Mutations in a minibinder against a transcriptional regulator

Target, a transcriptional regulator: MSVSAVDSRPEDRRPDVNRPMCPSRLVLEHVTSRWGVLVLAALLERSYRFSELRRQVGGVSEKMLAQTLQTLERDGFVHRDAKPVIPPRVDYSLTLLGREAAGQVWALARWTERSLDAVQSARETYDRRKAHEG

Starting binder, 68 residues: SKLSKKEAIDLLMRVSMVAFYFGPSEDVRRWKRKIYRMIKEGKSKEEVRREIRRFSRRMFRKEREKNQ

Here is the predicted structure of the unmutated complex.
């Protein structure tokens, strides 16, 4: 009796052309990116309209902010609320998952702050050794 | 309006992440101390937001000047 062939059904592995896989390293890149960090940080505190958020983040172009928000919305971290008003208004806020992601970025930020003396010491040791080797 | 405990925590998390972006410096340390003082003194969330905006604008300006 053979049971191995029954466990590998082709239809279960059929490509889903409408659901591309997003590897975890890409999600990590999104939330730790230059603008991802700053957008998550601002939205932790409250929701904002696009122009307000751009002013809060500072230094970001309209194009880069729009790209960042679209990426975070696609990842399920940002909710885009297009209000049915005249003139049109769109508000951005964190989802529950987005708040969780922001919390992880915050924890990483705290860890780096606590670790800077040790990192700097290690860098100085490395640089002295490399200067000697040169 | 009056700053709730939750609002203060959220603002302080925002401050930490902004400080992380710009990296360690005397400017960042002085700014964080100012924020902590503002919250302790009961400043409104709008006042704290304004200070975060002002700091971010200043730091990006310095970044542009270094690139010229």
């Amino acid at each position: 009796m053979s049971v191995s062939a029954v466990d590998s059904r082709p239809e279960d592995r059929r490509p889903d052309v409408n659901r591309p896989m997003c590897p975890s390293r890409l999600v990590l890149e999104h939330v730790t990116s230059r603008w991802g960090v700053l957008v998550l940080a601002a939205l932790l505190e409250r929701s904002y309209r696009f122009s307000e958020l751009r002013r809060q983040v500072g230094g970001v172009s309209e194009k880069m902010l729009a790209q960042t928000l679209q990426t975070l919305e696609r990842d399920g971290f940002v909710h885009r609320d297009a209000k049915p008003v005249i003139p049109p208004r769109v508000d951005y806020s964190l989802t529950l998952l987005g708040r969780e992601a922001a919390g992880q970025v915050w924890a990483l930020a705290r860890w780096t702050e606590r670790s800077l003396d040790a990192v700097q010491s290690a860098r100085e040791t490395y640089d002295r050794r490399k200067a000697h080797e040169g | 309006s009056k700053l709730s405990k939750k609002e203060a925590i959220d603002l302080l998390m925002r401050v930490s992440m902004v400080a992380f972006y710009f990296g360690p410096s005397e400017d960042v340390r002085r700014w964080k101390r100012k924020i902590y003082r503002m919250i302790k003194e009961g400043k409104s969330k709008e006042e704290v937001r304004r200070e975060i905006r002002r700091f971010s604008r200043r730091m990006f300006r310095k970044e542009r000047e270094k690139n010229q």

The site was a mostly helical face of the target. Nonpolar residues, including V37, L38, L40, A41, L44, V105 and W106, lay alongside charged and polar ones such as R34, E45, R55, Q56 and E113. The binder met this face mainly with helices 1 and 3. All structures and binding outcomes here were computed, not measured. Each step mutated the reference, meaning the best binder so far, beginning with the starting design.

Step 1 made S16->Y in helix 1, where the serine had only grazed the target's W106 and A109. The predicted binding call was a loss. The tyrosine lay against the target's W106 and R110, so added contact did not explain the result, though the rigid ring may have been awkward to accommodate.

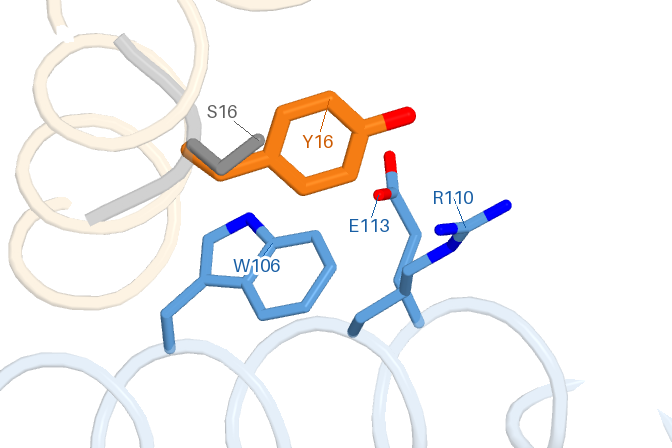
S16->Y beside the target's W106, R110 and E113, with the old side chain gray, the new one orange and target residues blue. These views use one predicted model apiece and draw its polar contacts as dashes; the text goes by what most predictions agree on, which may be fewer bonds.

Step 2 combined L11->M, P24->L and F60->L. L11 had touched the target's E45, the loop residue P24 its L116, and F60 in helix 3 its W35, L38, G58 and G59. According to the prediction, the variant bound worse than the reference. M11 kept its contact and L24 added the target's E113, but L60 gave up L38 and G59. Leucine may have covered that patch less well than a flat ring, although no mutation was tested alone.

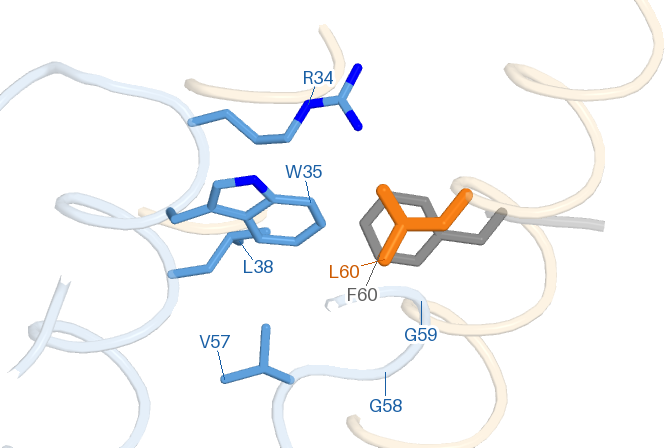
F60->L with the target's R34, W35, L38 and V57 to G59.

Step 3 made R14->Q, D27->E and R49->A. R14 in helix 1 had covered the target's A41 and A42, paired with E45 and hydrogen-bonded to Y48 and Q56. R49 in helix 3 had also paired with the target's E45, beside R46, while D27 had no lasting contact. Predicted binding dropped sharply. Q14 touched the target's A41 and L44 and bonded to the A41 backbone, A49 still touched E45, and E27 stayed clear. Losing both salt bridges and the reach to Q56 plausibly contributed.

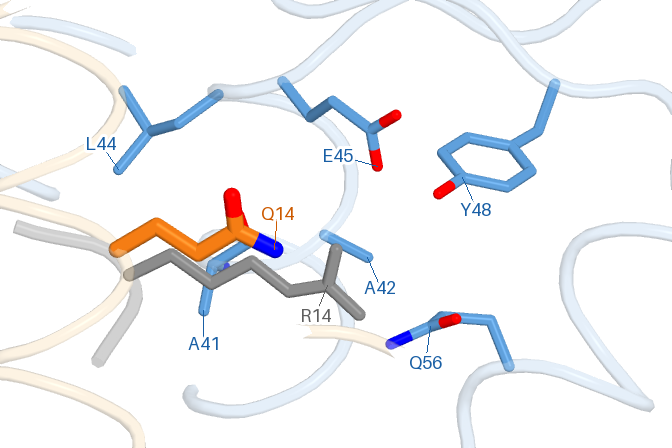
R14->Q among the target's A41, A42, L44, E45, Y48 and Q56.

Step 4 made L11->K, Y21->K and R49->D. L11 and R49 had both met the target's E45, and Y21 in helix 1 had rested on its R34 and L38, hydrogen-bonding to R34. Relative to the reference, this was predicted to be a far poorer binder. No reliable bound arrangement emerged, so contacts could not be read. Repulsion was a possible cause, with D49 near the target's E45 and K21 near its R34.

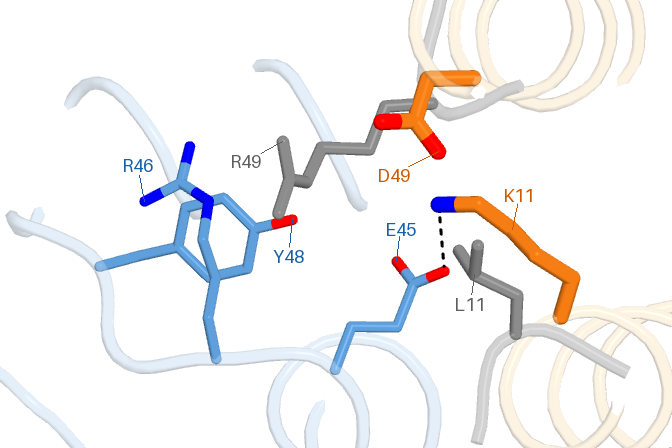
R49->D and L11->K near the target's E45, R46 and Y48.

Step 5 combined L11->K, R53->K and E63->S. L11 had touched the target's E45, while in helix 3 R53 had lain on its R55 and Q56 and E63 had paired with its R34. Against the reference, the variant lost heavily on predicted affinity. K53 kept the same neighbors, but S63 left the target. K11 formed a salt bridge to the target's E45 while the binder's R49 lost its own, so the new charge may only have replaced one pairing as the one with R34 disappeared.

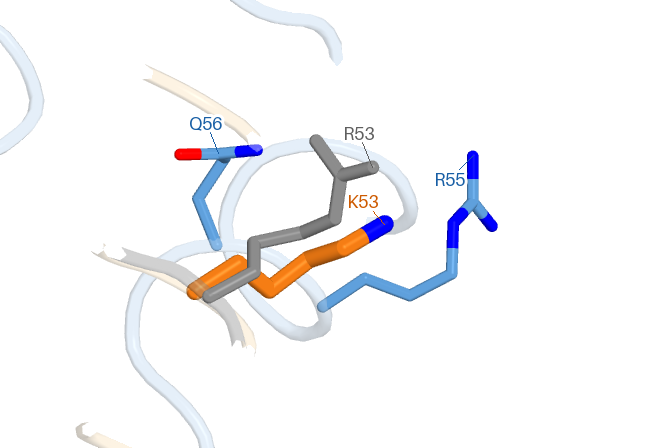
R53->K beside the target's R55 and Q56.

Step 6 made D10->N, M17->F and R49->S. D10 had paired with the target's R99, M17 had sat among its L40, A41, V105 and W106, and R49 had paired with its E45. The set was predicted to reduce affinity. F17 reached additionally to the target's V37, L44 and A102, N10 traded R99 for packing and a backbone hydrogen bond at L44, and S49 only brushed E45. The ring may have crowded the pocket, or serine may have left too little at position 49; the step could not separate these.

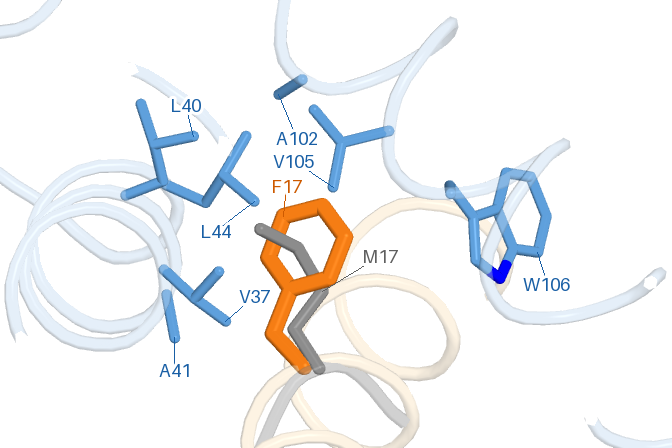
M17->F among the target's V37, L40, A41, L44, A102, V105 and W106.

Step 7 made M13->D, P24->L and R49->S. M13 in helix 1 had rested on the target's L44 and W106, P24 on its L116, and R49 on its E45 and R46. The predicted binding call was a large loss, and the binder could not be placed with confidence. Burying a carboxylate against leucine and tryptophan is costly, which made D13 a suspect, but both accompanying mutations had also appeared in losing variants.

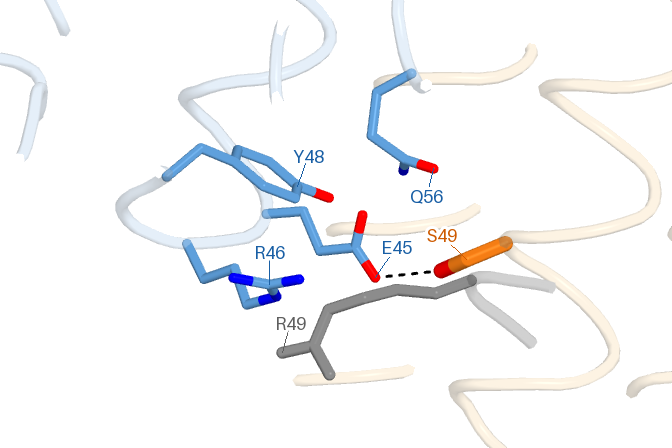
R49->S near the target's E45, R46, Y48 and Q56.

Step 8 combined D10->S, M13->L and F60->W. D10 had paired with the target's R99, M13 had touched its L44 and W106, and F60 its W35, L38, G58 and G59. According to the prediction, this variant bound far worse than the reference. S10 exchanged the target's R99 for contact with E45, and L13 kept the same partners. W60 added the target's R34 and hydrogen bonds to the V57 and G58 backbone. These contacts did not account for so large a drop.

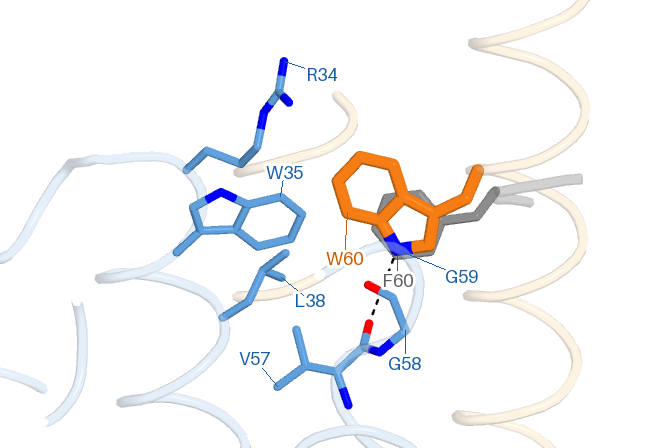
F60->W with the target's R34, W35, L38 and V57 to G59.

Step 9 made R14->Y alone, replacing the arginine that had spanned the target's A41, A42, E45, Y48 and Q56. Predicted binding rose, and the variant became the reference. Y14 lay over the target's A41, A42 and E45 and retained a hydrogen bond to Q56. The binder's D10 also gained contact with L44, and its R49 a backbone hydrogen bond with Q56. The ring probably suited the small alanines well enough to outweigh the lost salt bridge and bond to Y48.

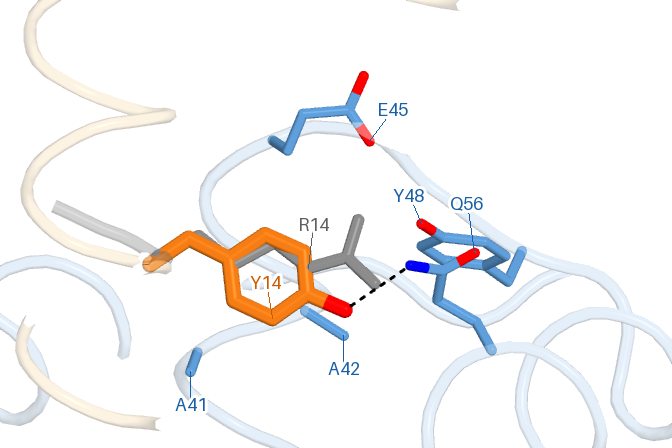
R14->Y among the target's A41, A42, E45, Y48 and Q56.

Step 10 added D10->N, Y21->V and R50->E. D10 had touched the target's L44 and paired with R99, Y21 had met its R34 and L38, and R50 in helix 3 had no lasting contact. Relative to the reference, the variant was predicted to be a better binder, and all three mutations were carried forward. V21 settled on the target's V37 and L38, and the binder's F60 gained R34. N10 only skimmed the target's L44 and E45, and E50 stayed clear. A compact nonpolar fit at 21, or less negative charge near E45, may have helped, but neither was isolated.

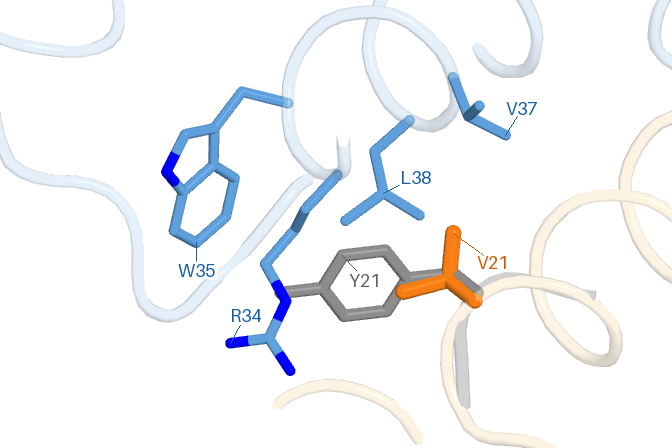
Y21->V beside the target's R34, W35, V37 and L38.

Step 11 made R49->L. The arginine had paired with the target's E45, lain against R46 and Q56, and shared a backbone hydrogen bond with Q56. The variant tied on predicted affinity, so the reference was kept. L49 retained only the backbone bond. The salt bridge thus looked dispensable, perhaps because its benefit had been offset by repulsion from the target's R46.

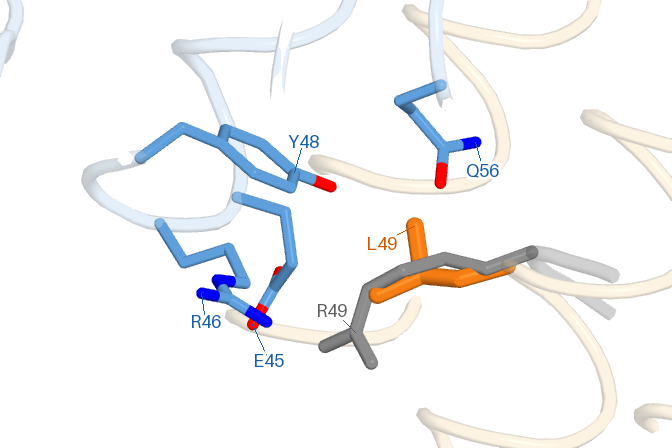
R49->L near the target's E45, R46, Y48 and Q56.

Step 12 made R49->K, again replacing the arginine beside the target's E45, R46 and Q56. Compared with the reference, it was predicted to reduce affinity. K49 still paired with the target's E45 and hydrogen-bonded to Y48, and the binder's K45 also paired with E45, but L11 and Y14 lost contact with it. Since leucine had been tolerated, positive charge was not the deciding feature. The missing backbone bond with Q56, which arginine and leucine both had, may have mattered more.

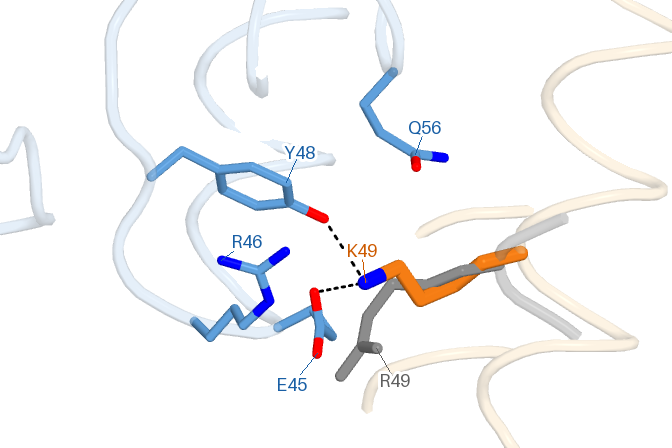
R49->K near the target's E45, R46, Y48 and Q56.

Step 13 combined L11->G, K45->N and R53->K. The binder's L11 had rested on the target's E45, its K45 had grazed the same residue, and R53 had lain on the target's R55 and Q56. The predicted binding call was a large loss. G11 and N45 made no lasting contact, K53 was left with a faint one, and the binder's R49 lost its backbone bond with Q56. This edge of the interface seemed to have loosened, and glycine may also have destabilized helix 1.

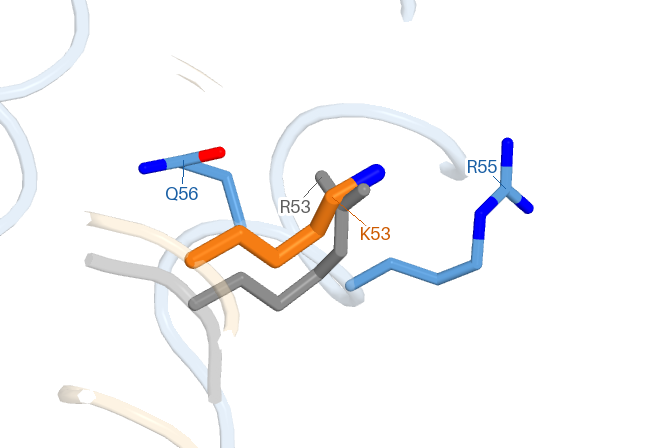
R53->K with the target's R55 and Q56.

Step 14 made K32->I, R57->E and F60->H. K32 in helix 2 had paired with the target's E113, R57 in helix 3 had sat near its like-charged R55, and F60 had covered its R34, W35, L38, G58 and G59. According to the prediction, the variant bound about as well as the reference, which was retained. I32 and E57 were out of contact. H60 stayed on the target's W35 and both glycines, hydrogen-bonding to R34 and the V57 and G58 backbone. These bonds and the relieved repulsion may have balanced the lost salt bridge and L38 contact.

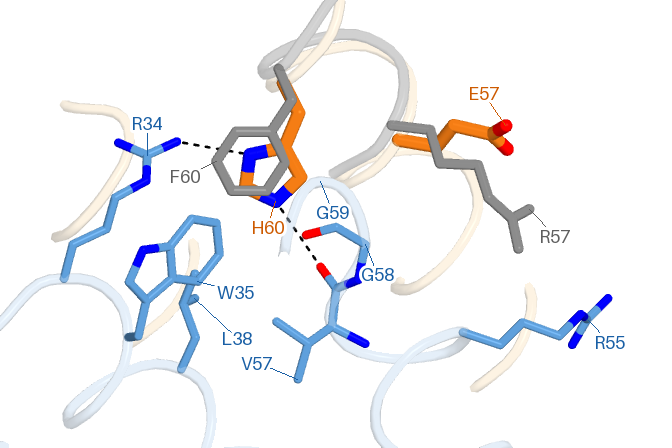
F60->H and R57->E with the target's R34, W35, L38, R55 and V57 to G59.

Step 15 made M17->S alone. In the reference, the methionine had filled the space among the target's V37, L40, A41, A102, V105 and W106. Predicted binding fell steeply. S17 made only slight contact with the target's V37 and A41, most likely leaving a nonpolar pocket empty and a hydroxyl poorly accommodated.

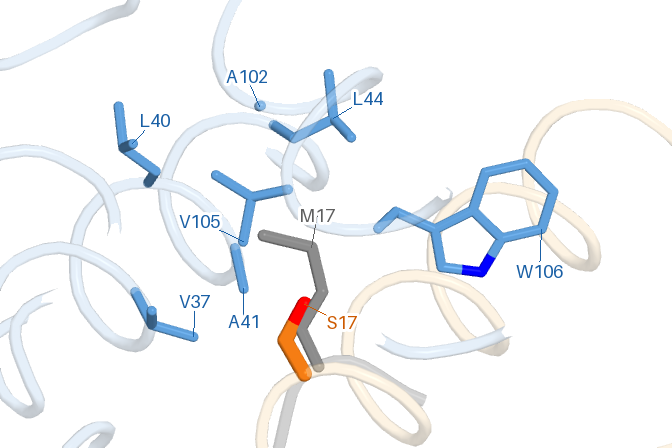
M17->S among the target's V37, L40, A41, L44, A102, V105 and W106.

Step 16 made S16->E, at the serine that had lightly touched the target's W106 and A109. The variant was predicted to be roughly equivalent to the reference and was not adopted. E16 lay on the target's W106 but approached its E113, so packing and repulsion may have cancelled. Flexibility might explain why glutamate was tolerated where tyrosine, in an earlier background, had not been.

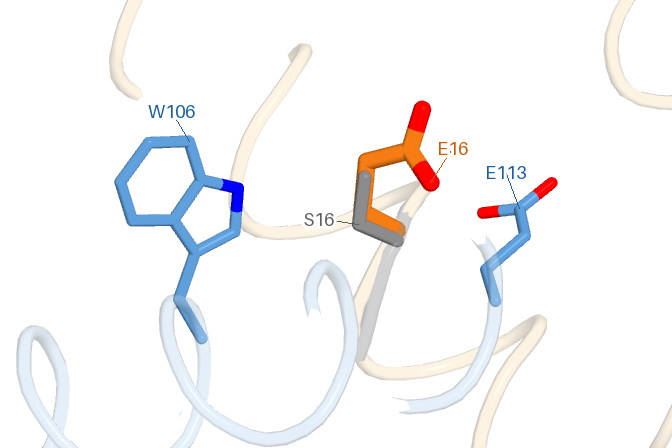
S16->E beside the target's W106 and E113.

Step 17 made F20->N in helix 1, where the ring had rested on the target's V37 and A109. Against the reference, the variant tied on predicted affinity, and F20 stayed. N20 kept the target's A109 and hydrogen-bonded to T112, which plausibly made up for losing V37.

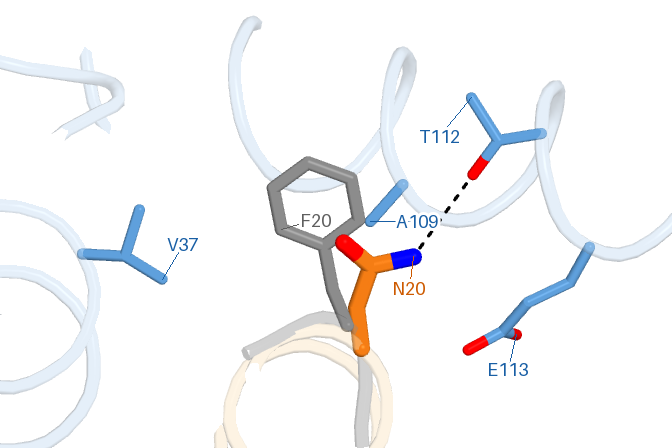
F20->N with the target's V37, A109, T112 and E113.

The best design was the reference from step 10, carrying D10->N, R14->Y, Y21->V and R50->E. Its modelled interface was confident, and it was predicted to bind far better than the starting design.

Final binder: SKLSKKEAINLLMYVSMVAFVFGPSEDVRRWKRKIYRMIKEGKSKEEVREEIRRFSRRMFRKEREKNQ

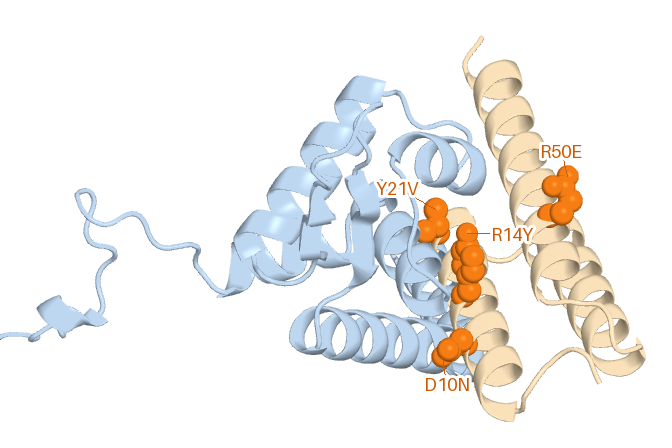
The whole final complex, with the target pale blue, the binder pale orange and side chains that differ from the start as orange spheres.

Overall, the predictions favored a nonpolar face on binder helix 1. Position 17 needed a long hydrophobic side chain in the pocket between the target's L40, A41, V105 and W106, and position 14 did better with tyrosine, covering A41 and A42 while bonding to Q56. These had the clearest support from single mutations. Methionine at 13, on the target's L44 and W106, and valine at 21, on V37 and L38, were supported only by combined changes. On helix 3, the predictions favored arginine or leucine at 49, and phenylalanine or possibly histidine at 60, over the target's W35, G58 and G59. Positions 16 and 20 accepted polar side chains.

The predictions disfavored serine at 17, tyrosine at 16 and lysine at 49. With less certainty, they argued against aspartate at 13 or 49, lysine at 21, leucine or tryptophan at 60, and disturbing L11, R53 or E63. Extra contacts or salt bridges did not reliably improve predicted binding, which responded best to a filled nonpolar pocket with well-fitted side chains around it.